Edits to a minibinder against Streptomyces RelE

The target is the mRNA-degrading endonuclease RelE from Streptomyces.

Target sequence: MTWRVLWEPAALNAATGHLKDDPQGVDALLRATDQLAEDERPEGSRAWGVDHRRLHHGPWRILYRIDAEARTLHIEHIGRTVM

Starting minibinder sequence: HLTRRERAMKRIKILRPEIRAFRRQIIKKLAQQLKLNEQIEAIIEATEEGGPGAAEIKAKKKEIAKLGKEINALKMKVQENKAEILMLLQ

Folding the sequences together gives this model.
Amino acid sequence: MTWRVLWEPAALNAATGHLKDDPQGVDALLRATDQLAEDERPEGSRAWGVDHRRLHHGPWRILYRIDAEARTLHIEHIGRTVM
Amino acid sequence: HLTRRERAMKRIKILRPEIRAFRRQIIKKLAQQLKLNEQIEAIIEATEEGGPGAAEIKAKKKEIAKLGKEINALKMKVQENKAEILMLLQ
Repeated sequence: MTWRVLWEPAALNAATGHLKDDPQGVDALLRATDQLAEDERPEGSRAWGVDHRRLHHGPWRILYRIDAEARTLHIEHIGRTVM
Repeated sequence: HLTRRERAMKRIKILRPEIRAFRRQIIKKLAQQLKLNEQIEAIIEATEEGGPGAAEIKAKKKEIAKLGKEINALKMKVQENKAEILMLLQ
């Protein structure tokens, strides 16, 4: 029932860009992706093409790919909206 | 003395602080990646007109990749502890 959550290098790089101005937000982002391990289709997510989903969590937009064969969610891109 | 429930709660009291420590390590490693990226940009700016630095940039990119693997390993440890907590609470 549990998924592996693997961050791609580009997604990690994007997260580092927010460490100076929103370290608590980066912590929240990491916690939100931890929760995907328990539910690959959480509230606030929607399909994004065939194998992808996009999750909205607070100011964060998270693009991830569902790899059912490997039982892995790949975090491929993150973005942060301006409020 | 100790019931099954009491043993479970003792284990959970160990597992939760470990999750917090793993998360702190992840943030520290992200900060290390940021510093390496800044160093790479500084080298590029200083040597843009064909100076040396390619080997140093390549070495720093390798370190960023190693840190990324370490971050993903720490996230797996968080998932392992969370899964054990869920089992103990059942």

All structures and binding outcomes described here are computed predictions, and none has been measured at the bench.

Round 1 makes two edits in the binder's first helix, A31D and E38S. Swapping them in is predicted to leave a far weaker binder than the starting design. Binder Ala31 only grazes target Leu19, while binder Glu38 forms a salt bridge with target Lys20. The variant cannot be placed on the target with confidence, so any explanation rests on those old contacts. Serine gives up the charge pair, and aspartate would bring a charge close to a leucine. Either could be costly, and the starting design remains the running best.

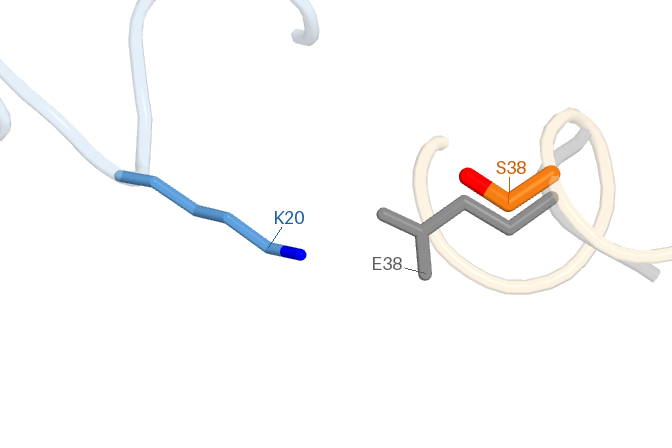
E38S near target Lys20, with the variant laid onto the earlier pose, the old side chain in gray, the new one in orange and the target in blue. In every panel, a dashed line is a polar contact in that particular model; the text goes by what most predictions agree on, which may be fewer bonds.

Round 2 tries K82R in the second helix. The way I read the prediction, this is a large gain for binding. Binder Lys82 only brushes target Asp34, Gln35 and Glu38, whereas arginine makes a salt bridge with that glutamate, and binder Leu86, a turn further along, now rests against it too. Arginine's longer reach and broad guanidinium group probably suit this acidic patch better than lysine's single amine. K82R is carried forward.

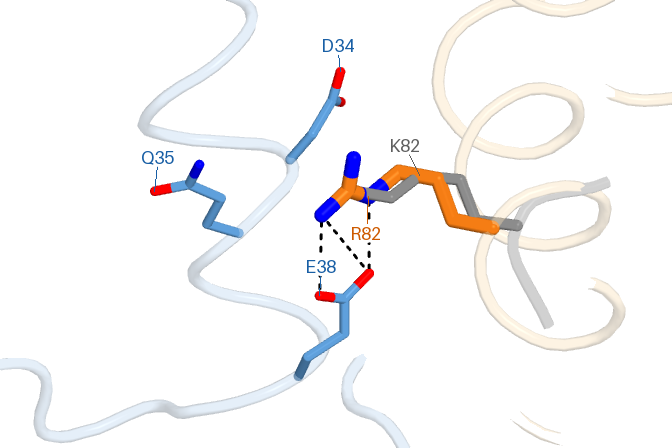
K82R beside target Asp34, Gln35 and Glu38.

Round 3 puts R82H at the same position. This variant is predicted to lose a great deal of affinity relative to the running best. Where binder Arg82 pairs with target Glu38, histidine is shorter and mostly uncharged at neutral pH, so it presumably cannot sustain the bridge. No reliable pose emerges, and arginine stays.

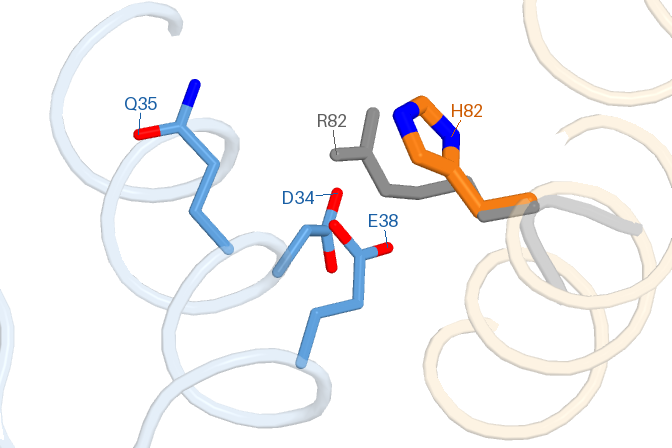
R82H overlaid on the earlier pose, with target Asp34, Gln35 and Glu38.

Round 4 tests L34N in the first helix. The mutant is expected to bind far less avidly than the running best. Binder Leu34 lies against Thr16, Leu19 and Lys20 along a target helix. Asparagine keeps no lasting contact there, and the binder adopts another pose. The two side chains are similar in size, so I suspect polarity: an amide is a poor partner for the methyl and methylene groups those target residues offer. Leucine is kept.

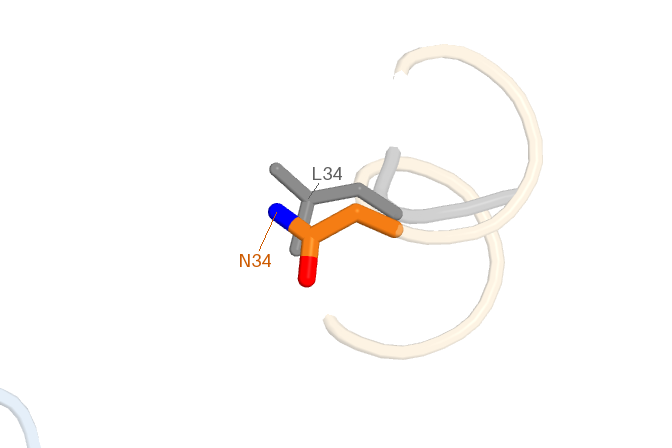
L34N, with the old binder laid onto the variant's pose.

Round 5 combines I26M and L30S. Swapped into the running best, the pair severely impairs predicted binding. Binder Ile26 normally sits against target Leu30, and the binder's own Leu30 against target Leu12 and Thr16. In the variant the pose changes, and neither new side chain holds on to the target. Serine removes most of a hydrophobic side chain, which makes it the likelier culprit, but the more flexible methionine may contribute. Both edits are dropped.

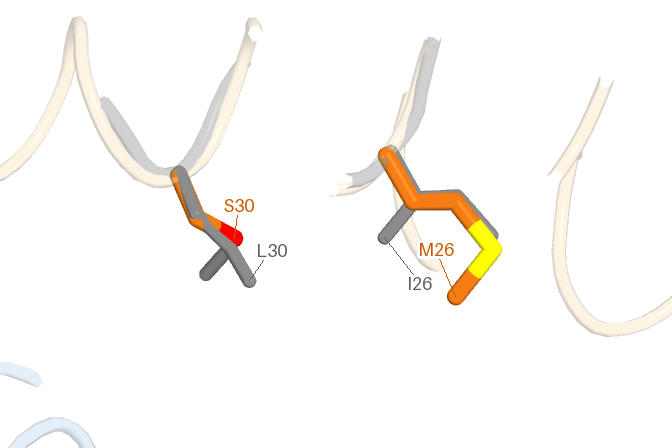
L30S and I26M, with the old binder superposed on the variant's pose.

Round 6 pairs L30F with Q79W. In the modelled complex, this variant binds much less favorably than the running best. Binder Leu30 contacts target Leu12 and Thr16, while binder Gln79, on the second helix, hydrogen bonds to the backbone of target Val5 and fits against Val5 and Ala37. With both aromatics present, there is no trustworthy placement. The rings may be too bulky for these sites, and tryptophan also lacks the glutamine amide, but their effects cannot be separated. Neither is kept.

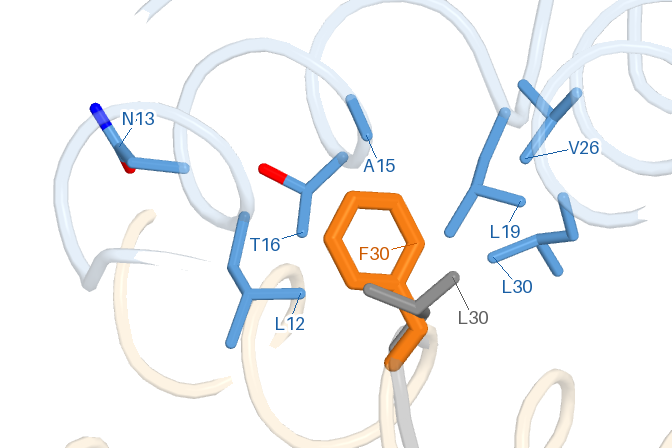
L30F on the earlier pose, among target residues including Leu12, Thr16, Leu19 and Leu30.

Round 7 brings V78R and L86N to the second helix. Swapping them in is expected to leave a much weaker binder than the running best. Binder Val78 makes only glancing contact with target Asp34, and binder Leu86 leans on target Glu38. An arginine near an aspartate looks reasonable on paper, as does an amide near a glutamate, yet the variant has no dependable pose. The contacts do not explain this result, and the running best stands.

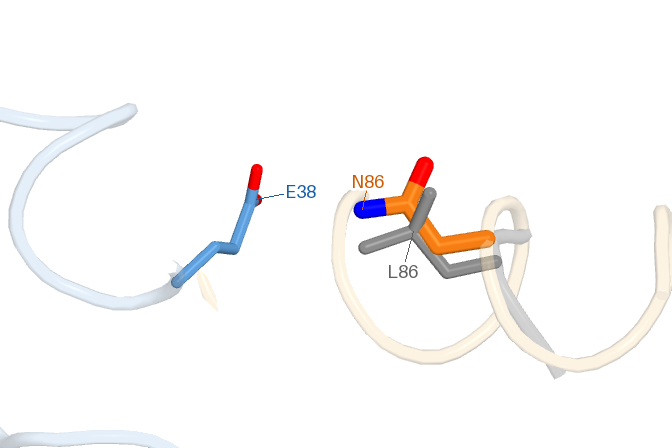
L86N overlaid on the earlier pose, next to target Glu38.

Round 8 tries R82L. As I see it, this is a large predicted loss for binding. Leucine is comfortable in a helix, but it offers neither charge nor a side-chain hydrogen bond to replace the link between binder Arg82 and target Glu38. The binder's placement becomes uncertain, as it does with histidine, which fits a need for a long, positive side chain here. Arginine is retained.

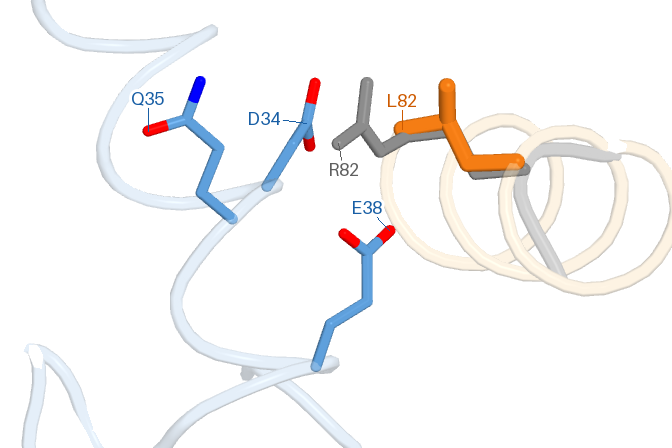
R82L on the earlier pose, beside target Asp34, Gln35 and Glu38.

Round 9 combines N37Y and R82N. The variant is computed to lose much of the running best's affinity. The edits replace two polar partners: binder Asn37, which hydrogen bonds to target Asn13, and binder Arg82, which pairs with target Glu38. No convincing pose remains. Given the other substitutions at position 82, losing arginine could be enough, so this says little about tyrosine at 37. Neither edit goes forward.

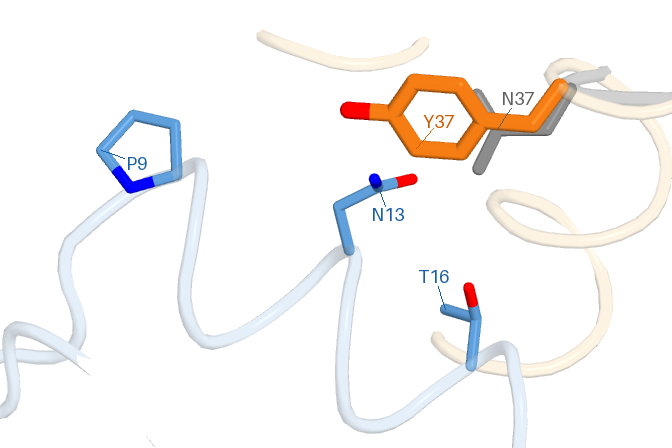
N37Y laid onto the earlier pose, with target Pro9, Asn13 and Thr16.

Round 10 makes I71L together with R82H. By prediction, this mutant should bind far less avidly than the running best. Binder Ile71 nestles against target Leu12, and leucine would keep its hydrophobic character with different branching, but the pose is too uncertain to show whether it fits. R82H alone already does heavy damage, probably by breaking the bridge to target Glu38, so I71L cannot be judged. The running best is unchanged.

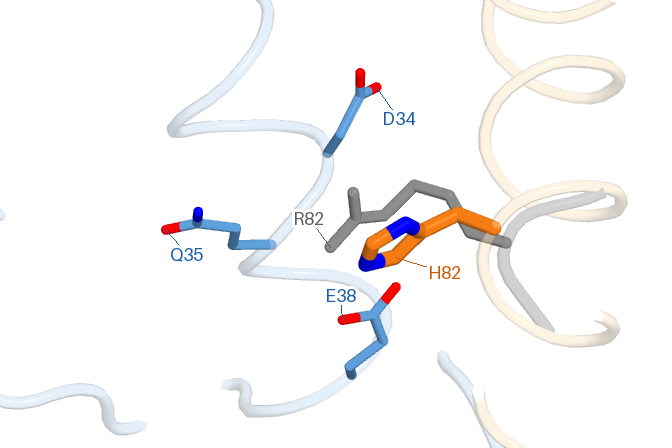
R82H superposed on the earlier pose, near target Asp34, Gln35 and Glu38.

Round 11 pairs K75N with L86N. Swapped into the running best, these edits boost modelled binding. Binder Lys75 looks well employed beforehand: it lies against target Trp7, hydrogen bonds to target Thr33 and the backbone of target Leu30, and forms a salt bridge with target Asp34. Asn75 merely skims Trp7 and Asp34. Meanwhile, binder Asn86 replaces leucine's packing against target Glu38 with a hydrogen bond.

That new bond may help, and the cost of stripping water from lysine's charge may have offset its contacts, but neither edit is tested alone. L86N also appears in round 7, so suspicion for that loss shifts toward V78R, without proof. K75N and L86N both join the running best.

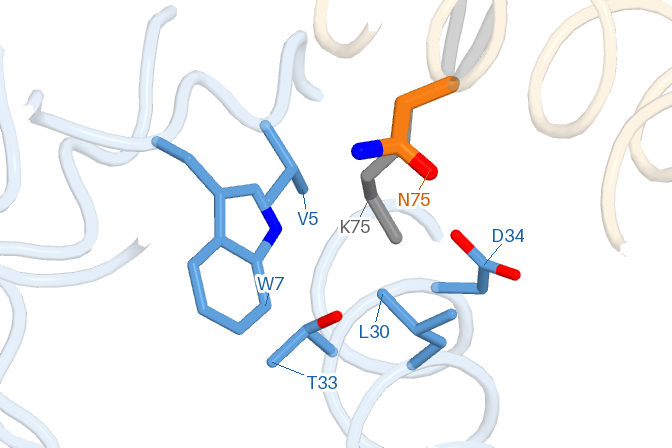
K75N among target Val5, Trp7, Leu30, Thr33 and Asp34.

Round 12 tests L30S and L34S. In the computed complex, the variant binds far less favorably than the running best. Binder Leu30 and Leu34, a helical turn apart, together cover target Leu12, Thr16, Leu19 and Lys20. Neither serine makes a persistent contact, and the binder settles in a different pose. Along with rounds 4 and 5, this suggests that the hydrophobic face of the first helix helps fix how the binder sits. Both leucines stay.

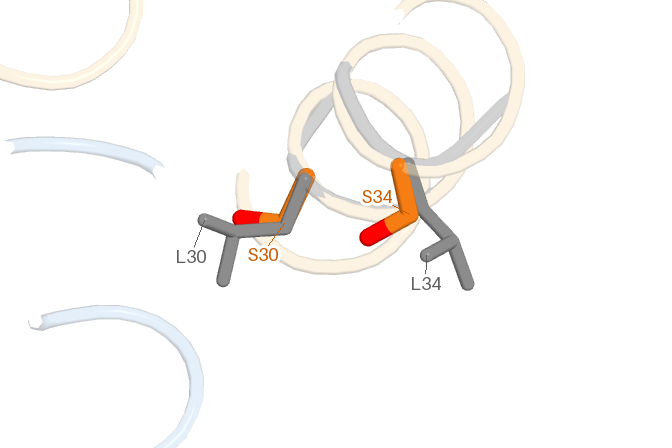
L34S and L30S, with the old binder laid onto the variant's pose.

Round 13 combines R82N and A83Q. Swapping them in is predicted to weaken the running best greatly. Binder Ala83 has no stable target contact to lose, whereas Arg82 holds the salt bridge to target Glu38. The variant cannot be positioned reliably. Loss of the bridge is the simplest reading, even with binder Asn86 available to the same glutamate, although a penalty from the larger glutamine cannot be excluded. Both edits are discarded.

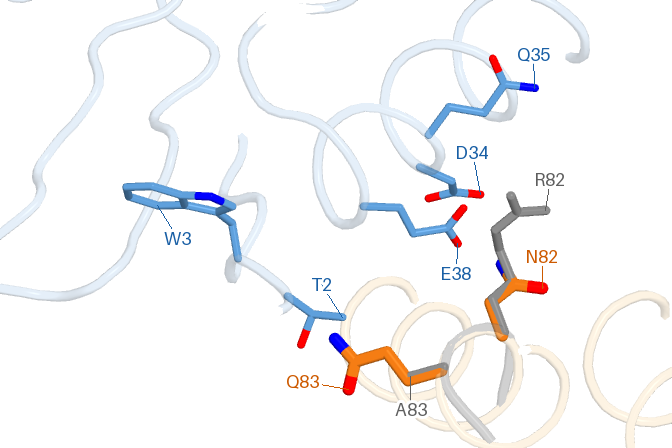
R82N and A83Q on the earlier pose, with target Thr2, Trp3, Asp34, Gln35 and Glu38.

Round 14 makes K61R and M76I in the second helix. The way I see it, the pair is a predicted gain for binding. Binder position 61 has no sustained contact with the target as either lysine or arginine. Binder Met76 rests on target Arg4, and isoleucine keeps that contact while adding Leu6 on the same target strand. A branched, less flexible hydrophobe plausibly fits this surface more snugly, though the pairing leaves the credit unsettled. Both edits are carried forward.

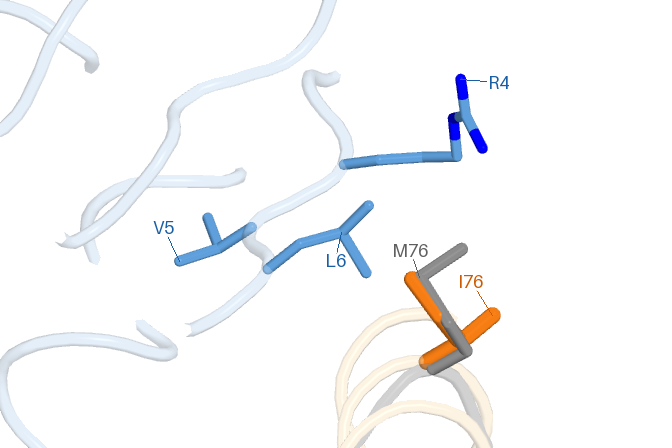
M76I against target Arg4, Val5 and Leu6.

Round 15 tries N75L. This variant is expected to keep roughly the affinity of the running best. Binder Asn75 only lightly touches target Val5, Trp7, Leu30 and Asp34. Leucine packs against Trp7, but binder Asn72 loses its own packing on that ring, so the two changes may cancel. Asparagine stays at position 75.

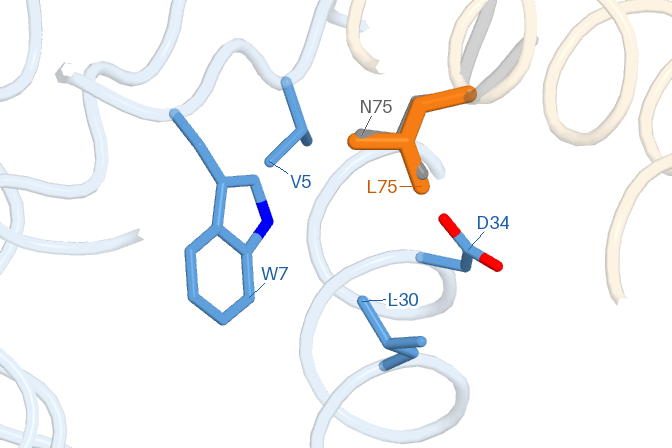
N75L with target Val5, Trp7, Leu30 and Asp34.

Round 16 pairs I27E with Q79W. The mutant is predicted to bind much less avidly than the running best. Binder Ile27 sits against target Leu30, where glutamate would put a charge on a hydrophobic side chain. Tryptophan would replace the binder Gln79 amide that bonds to the backbone of target Val5, and add bulk near target Ala37. The variant has no credible pose in which to check either idea. Q79W fares badly in both of its pairings but is never isolated, and neither edit is kept.

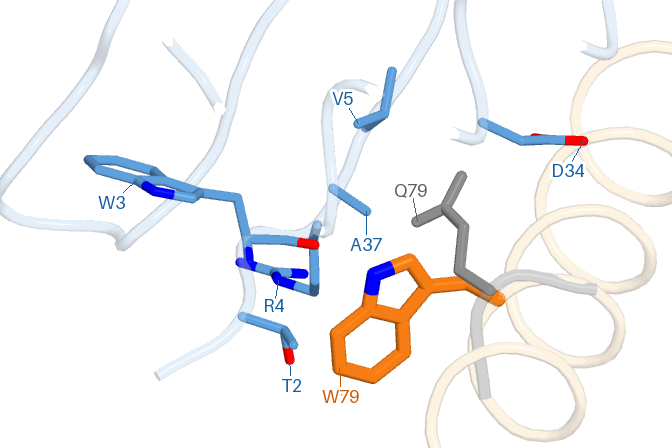
Q79W overlaid on the earlier pose, near target residues including Trp3, Arg4, Val5 and Ala37.

The best design overall comes from round 14. It carries K61R, K75N, M76I, K82R and L86N, has a confidently modelled interface, and is predicted to bind far better than the start.

Final sequence: HLTRRERAMKRIKILRPEIRAFRRQIIKKLAQQLKLNEQIEAIIEATEEGGPGAAEIKAKRKEIAKLGKEINALNIKVQENRAEINMLLQ

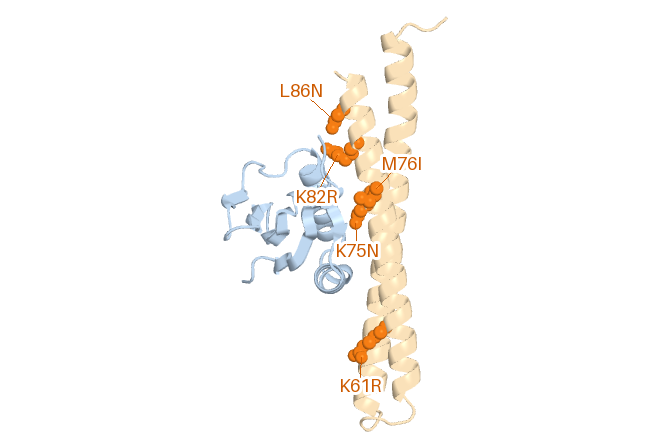
The whole final complex, with the target in pale blue, the binder in pale orange and the side chains that differ from the start as orange spheres.

On the binder's first helix, the predictions favor an aliphatic stripe: Ile26 and Ile27 against target Leu30, binder Leu30 against target Thr16, and binder Leu34 against target Thr16, Leu19 and Lys20. Polar contacts flank it. Binder Asn37 bonds to target Asn13 and binder Glu38 pairs with target Lys20, while binder Arg23, which is never varied, bridges to target Asp34 despite lying against the like-charged target Arg31.

On the second helix, the clearest preference is arginine at 82, paired with target Glu38, which also accepts a hydrogen bond from binder Asn86. The binder's Asn72 and Gln79 amides bond to the target backbone at Trp7 and Val5, respectively. Binder Ile71 covers target Leu12, and binder Ile76 covers target Arg4 and Leu6. Position 75 does about equally well with asparagine or leucine and appears not to need a charge.

The predictions argue most directly against shorter or neutral side chains at binder position 82 and small polar ones at 34. Evidence from paired edits alone also counsels caution with serine or phenylalanine at 30, acids at 27 or 31, serine at 38, arginine at 78 and tryptophan at 79.